The target is a recombinase family protein from Bacillaceae.

Target sequence: MFRQLKLAVGYIRTASLETDVENIVRLKQERISRYCTTRSILIEEIIVDRGSSGLSPLVMRIGGGMLIDYIMKGETDCIVVHHLFELSRDIEELHCLLKIFKEKGITLIDLSILDSEKML

Starting nanobody, with each chain numbered sequentially as shown: EVQLVESGGGLVQPGGSLRLSCAASGFTFSESYIAWFRQAPGKEREGVSGIFIGLGLTYYADSVKGRFTISSDNAKNTVYLQMNSLRPEDTAVYYCARIVFHGRRGEPPTAEVYWGKGTLVTVSS

The predicted pose of the binder on its target:
């Protein structure tokens, strides 16, 4: 099957200690949408895990599980996050995820890197 | 029809081992998320281990890490839980579950769970 459009899934996790969670989520959703729109990337879904413990593995979160399901089924080309650590704070888990992304041909976009470049 | 049939439970001494099996049918096994849960008397059902079959990606609860191993045999549509170094606190009914994710634009993600009937594991002297 040939894909003519680049498809993305956004992923957002808010820490369990966050205040004003809905404003944070809204702003993050808007940034993901803006990044994708300006690059002609179609957003399939923006998945949100609210109030996660931060120490739970990605696959133990409902949204994290859904993200992995998109990957397993070959249903996305890109994953867009505000910071890599929203996926996991566990370096070994991150390494495993990055290897899977590479094997599946999935581009990971970390928006925090783009913001740093703009500020410089 | 989704069916999940657990087997392999029984009575075992502390330090012993058991292997649970979950035979699955009625859905695309290779694209599935299958997990083991357990429920001890008087406690809530808790997640133990899970596997995304198509990726071979596994997870384990902290309480079982290093002692339990989840695996699959795609030719037999079967998921296994190898339980080593068993402790009395592992005593529970163990359930196999298929987890299906739902969520569309503007809707929060949810998970629908299809449960097996369970198999009893008793760890006692």
């Amino acid at each position: 099957m040939f894909r003519q459009l680049k498809l993305a899934v956004g992923y957002i996790r808010t820490a369990s200690l966050e205040t004003d969670v809905e404003n944070i989520v809204r702003l993050k959703q808007e940034r993901i949408s803006r990044y994708c729109t300006t690059r002609s990337i179609l957003i399939e879904e923006i998945i949100v895990d609210r109030g996660s413990s931060g120490l739970s593995p990605l696959v133990m979160r409902i949204g994290g599980g859904m993200l992995i399901d998109y990957i397993m089924k070959g249903e996305t080309d890109c994953i867009v996050v505000h910071h890599l650590f929203e996926l996991s704070r566990d370096i070994e888990e991150l390494h495993c995820l990055l290897k899977i992304f590479k094997e599946k041909g999935i581009t990971l976009i970390d928006l925090s890197i783009l913001d740093s470049e703009k500020m410089l | 029809e989704v069916q999940l049939v657990e087997s392999g439970g029984g009575l075992v001494q502390p330090g012993g081992s058991l292997r649970l099996s979950c035979a699955a049918s009625g859905f695309t096994f290779s694209e599935s998320y299958i997990a083991w849960f357990r429920q001890a008397p008087g406690k809530e059902r808790e997640g133990v281990s899970g596997i995304f079959i198509g990726l071979g990606l596994t997870y384990y609860a902290d309480s079982v890490k290093g002692r339990f191993t989840i695996s699959s045999d795609n030719a037999k549509n079967t998921v296994y839980l190898q339980m080593n170094s068993l402790r009395p606190e592992d005593t529970a009914v163990y359930y196999c579950a298929r987890i299906v994710f739902h969520g569309r634009r503007g809707e929060p993600p949810t998970a629908e769970v299809y449960w097996g009937k369970g198999t009893l594991v008793t760890v006692s002297s």

All structures and binding outcomes here are computed predictions, and none has been checked by experiment.

## Mutant 1: F52D, Y59V, P109Y

The starting nanobody is the first incumbent, the best design so far. In its CDR2 loop, F52 lies against target V59, G65, I68 and M72, and Y59 meets target V59 and M60. In CDR3, P109 rests on target I62 and G63.

With F52D, Y59V and P109Y in place, the modelled binder appears to fall far short of the incumbent. It cannot be placed reliably on the target. Burying a charged aspartate among nonpolar residues is probably costly, but any of the replacements could contribute.

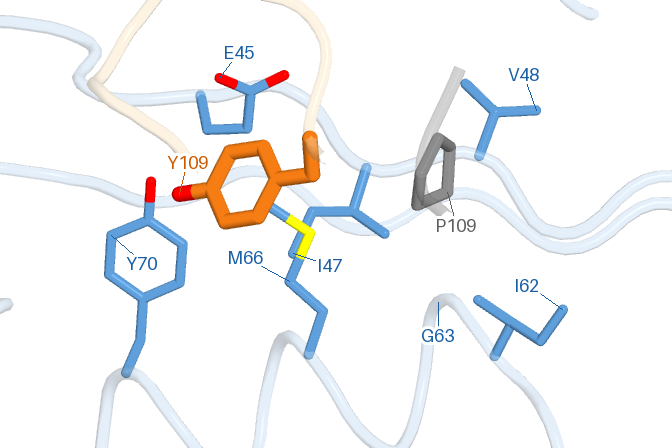
P109Y overlaid on the incumbent's pose near target I62, G63 and M66, with the old side chain gray, the new one orange and target residues blue. Throughout, dashed lines are the polar contacts of just the one model drawn; the discussion ignores those that don't recur across predictions.

## Mutant 2: L57W

Binder L57, in CDR2, contacts target I68 and I100. The model says L57W greatly weakens the interface, and it finds no dependable binding arrangement. Tryptophan is hydrophobic too, so the likely problem is fitting its large, rigid ring into a space suited to leucine.

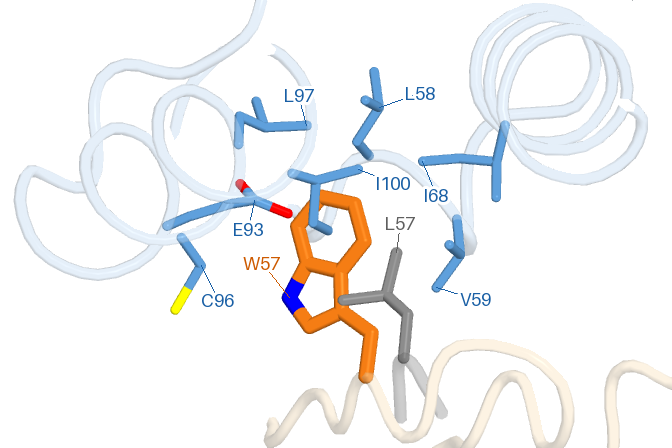
L57W among target V59, I68, C96 and I100.

## Mutant 3: L55E, F101K, R105P

Binder L55, in CDR2, meets target I71, M72 and K104. In CDR3, F101 covers target G65, M66 and D69, while R105 grazes target E44 and E45.

Together, L55E, F101K and R105P are predicted to be highly detrimental to binding, leaving no trustworthy contacts to inspect. The new charges could in principle pair with target K104 and D69, but that seems a poor trade for hydrophobic packing. The proline may also distort the loop.

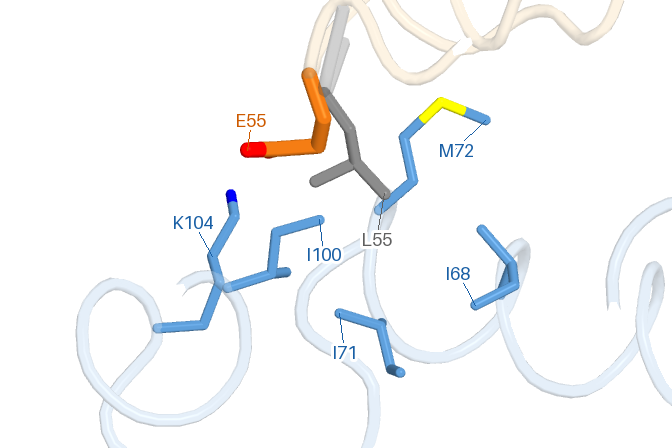
L55E overlaid on the incumbent's pose beside target I71, M72 and K104.

## Mutant 4: I53V, G56R

In the binder's CDR2, I53 brushes target M72, and G56 has no consistent partner. Introducing I53V and G56R increases predicted affinity, and both carry forward in the new incumbent.

V53 still only brushes M72, and R56 makes no lasting contact. Their contacts do not explain the gain, and neither replacement can be credited alone.

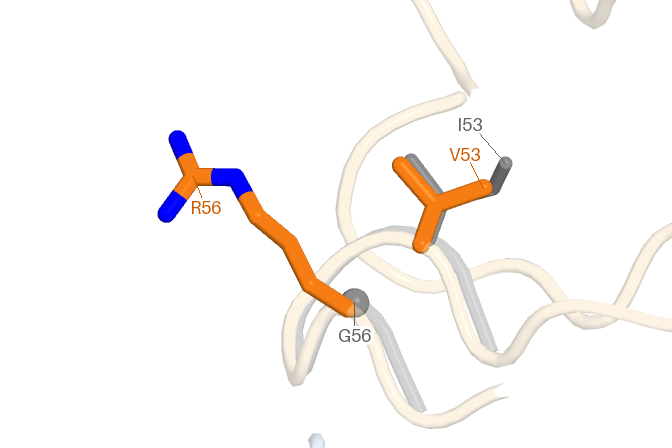
I53V and G56R, with no target residue near enough to be drawn.

## Mutant 5: F52I

Binder F52 spans target V59, G65, I68 and M72. As a variant of the incumbent, F52I is predicted to be a far weaker binder.

Isoleucine keeps the other partners but loses G65. Elsewhere, binder L57 loses target V59 and I68, and binder F101 loses target D69, although binder Y33 and F101 gain packing against target V59. The flat ring probably fits over the helix at G65, where no side chain intervenes, in a way that a branched residue cannot.

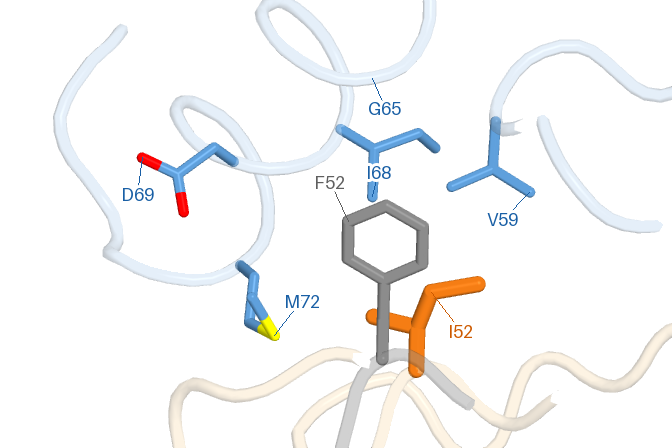
F52I against target V59, G65, I68 and M72.

## Mutant 6: V53K, G106S

Binder V53 lightly touches target M72, and the backbone of G106, in CDR3, hydrogen-bonds to target E45. With V53K and G106S in place, the binder is expected to underperform the incumbent by a wide margin.

Its position on the target becomes uncertain. Glycine allows backbone angles that serine disfavors, so the loop may lose the shape behind that hydrogen bond, though the lysine could also be responsible.

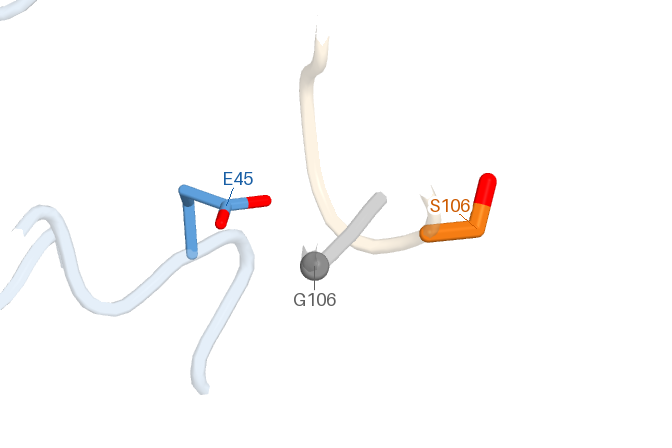
G106S overlaid on the incumbent's pose next to target E45.

## Mutant 7: L57I, P109I

In this incumbent, L57 touches target V59, I68 and I100, and P109 sits on target I62 and G63. According to the model, L57I with P109I severely weakens the interface.

No convincing complex emerges. Isoleucine branches closer to the backbone than leucine and lacks proline's constraining ring, so either replacement may spoil the fit while remaining nonpolar.

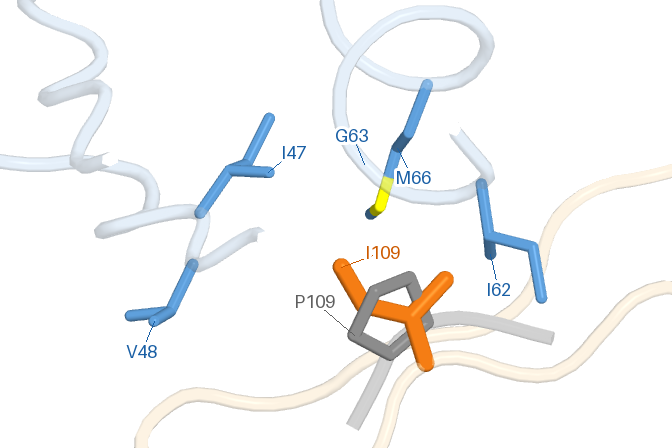
P109I near target I47, V48, I62, G63 and M66.

## Mutant 8: G54E, G103S, T110S

These binder positions make only glancing contacts: G54 in CDR2 with target M72, and, in CDR3, G103 with target E45 and M66 and T110 with target I62. Applied together, G54E, G103S and T110S are predicted to be very harmful to binding.

The model cannot settle on a placement, and such light contacts do not explain the loss. One of the glycines may matter for loop shape or clearance.

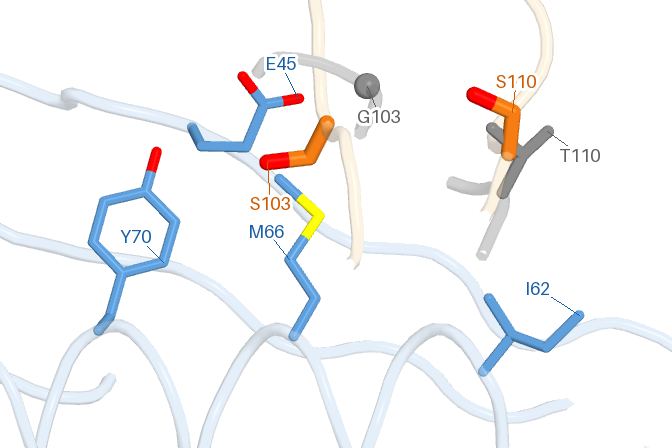
G103S and T110S overlaid on the incumbent's pose near target E45, I62, M66 and Y70.

## Mutant 9: L57V

Binder L57 reaches target V59, I68 and I100. Introducing L57V sharply decreases computed affinity and leaves the binding geometry unresolved.

Valine is shorter and branches earlier, so it may fail to reach these partners. Since the larger tryptophan also fares poorly, the site seems to select for leucine's particular shape.

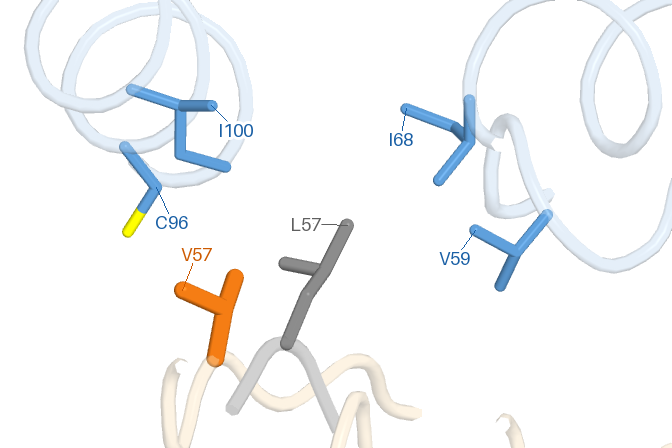
L57V among target V59, I68, C96 and I100.

## Mutant 10: P109L

Binder P109 lies against target I62 and G63. The P109L variant is predicted to be a weaker binder than the incumbent.

Leucine retains I62 and contacts target M66, but gives up G63. Proline's compact ring probably sits closer to that glycine, and it may also steady CDR3.

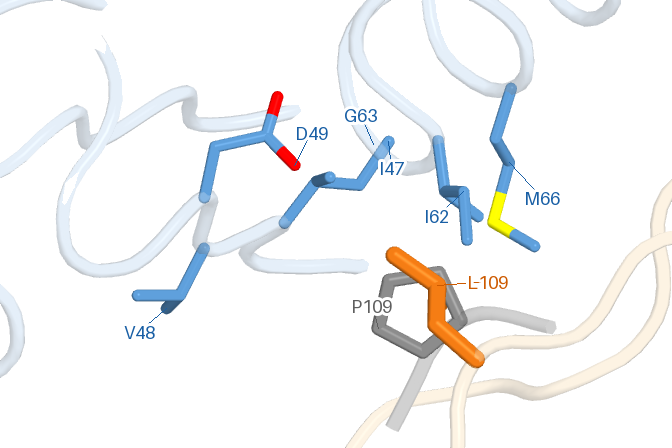
P109L beside target I62, G63 and M66.

## Mutant 11: Y33N

Binder Y33, in CDR1, hydrogen-bonds to the backbone of target V59 in the starting design, but only skims that residue in the incumbent. With Y33N in place, the modelled binder appears to outbind the incumbent, and the replacement is kept.

N33 makes just a faint contact with target M72, which does not account for the gain. Removing a bulky, little-used ring may let neighboring residues settle better.

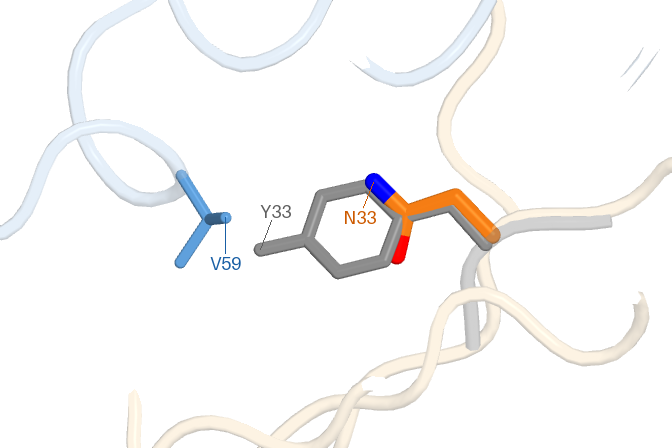
Y33N near target V59.

## Mutant 12: S30I, V53M, P109V

Binder S30, in CDR1, and V53 both graze target M72, while P109 still meets target I62 and G63. The model says S30I, V53M and P109V together weaken the interface drastically.

No reliable bound structure results. Losing the proline is a reasonable suspect, given P109L, but its effect is not isolated here.

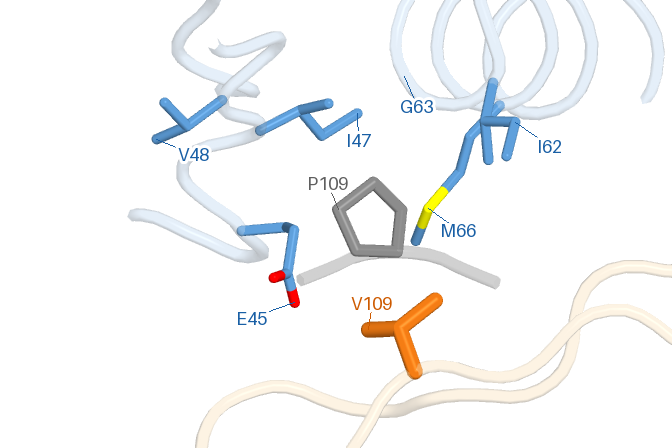
P109V overlaid on the incumbent's pose near target I62, G63 and M66.

## Mutant 13: R105K

Binder R105 now hydrogen-bonds to the backbone of target I43. Applied to this binder, R105K is predicted to be roughly neutral for binding, so the incumbent keeps its arginine.

Lysine preserves the positive charge but finds no regular partner. The hydrogen bond therefore seems to contribute little, perhaps because water can satisfy the same groups.

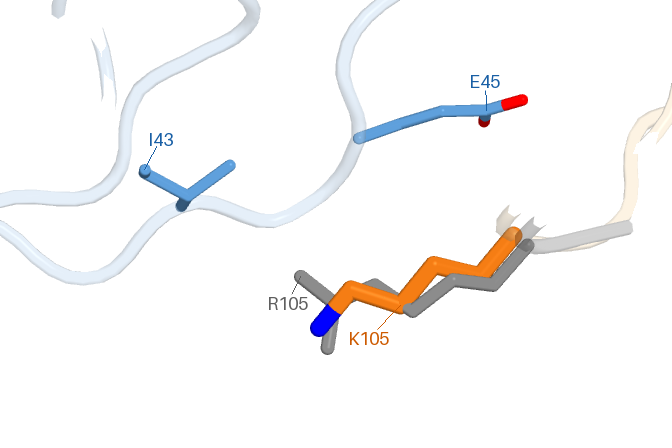
R105K beside target I43 and E45.

## Mutant 14: S30I, G103P, E112T

Binder S30 and G103 lightly touch target M72 and M66, respectively, while E112, in CDR3, has no stable target contact. Introducing S30I, G103P and E112T raises predicted affinity, and this mutant becomes the incumbent.

I30 remains marginal and T112 unengaged, but P103 now rests against target Y70. Binder R104 gains a backbone hydrogen bond to target E45, and binder E107 hydrogen-bonds to target Q29 and leans on V48. Binder L55 loses target I71. Proline may hold CDR3 in a shape that presents its neighbors well, although the gain belongs to the replacements as a group.

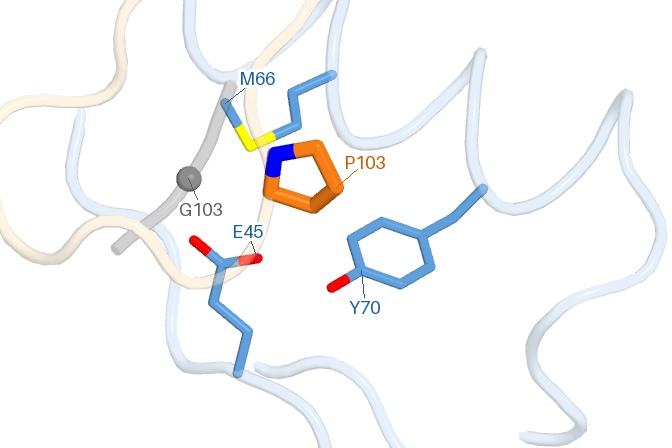
G103P near target E45, M66 and Y70.

## Mutant 15: F52L, G54S, P109R

Binder F52 covers target V59, G65, I68 and M72, and G54 skims M72. Binder P109 now nestles among target I47, V48, I62, G63 and M66. The variant carrying F52L, G54S and P109R is predicted to bind far more weakly than the incumbent.

The model offers no credible docking. Losing the aromatic ring and putting a long, charged arginine into a nonpolar site are both plausible causes, and the serine may add to them.

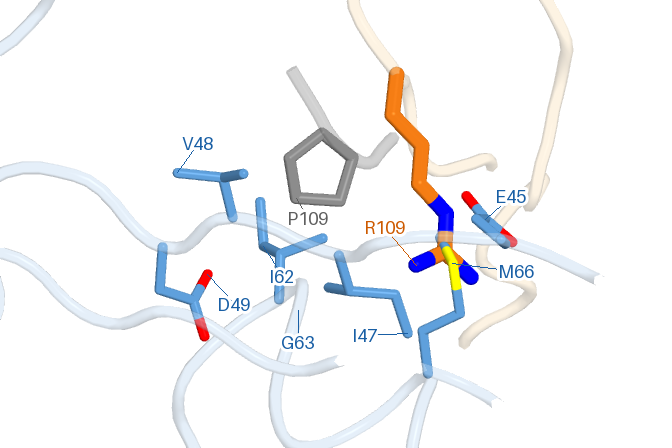
P109R overlaid on the incumbent's pose among target I47, V48, I62, G63 and M66.

## What the target asks of a binder

The best design overall is mutant 14: EVQLVESGGGLVQPGGSLRLSCAASGFTFIESNIAWFRQAPGKEREGVSGIFVGLRLTYYADSVKGRFTISSDNAKNTVYLQMNSLRPEDTAVYYCARIVFHPRRGEPPTATVYWGKGTLVTVSS

It carries S30I, Y33N, I53V, G56R, G103P and E112T. Its interface is modelled with confidence, and it is predicted to bind far better than the starting nanobody.

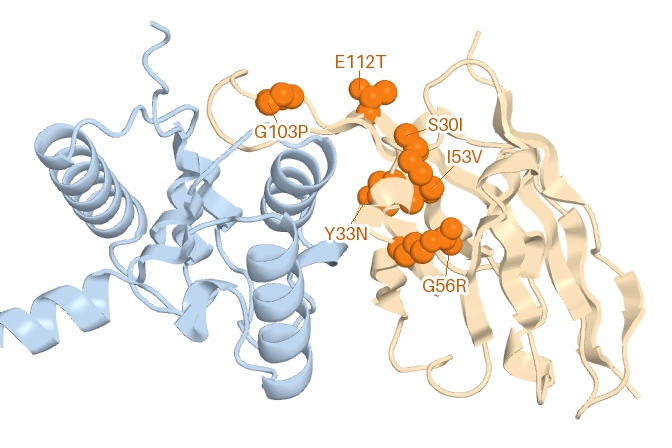
The final complex, with the target pale blue, the binder pale orange and side chains that differ from the start shown as orange spheres.

The predictions favor closely fitted hydrophobic side chains against the target's helices. The clearest preferences in the binder are phenylalanine at 52 over target V59, G65, I68 and M72, leucine at 57 against target I68 and I100, and proline at 109 beside target I62 and G63. Binder L55, Y59 and F101 extend this surface with aliphatic and aromatic packing, though none is tested alone.

Around that core, the favored design sets binder E31 against target K73 and P103 against target Y70. Its CDR3 also supplies complementary charges, with salt bridges from binder R104 to target E44 and from binder E107 to target R50.

The predicted gains come from changing positions with little or no contact, such as tyrosine to asparagine at 33, though such positions are not always safe to alter. The predictions argue against adding charge to the hydrophobic core or reshaping it, even with conservative replacements. They also suggest caution with binder G54 and G106, which are replaced only in combinations that fare poorly.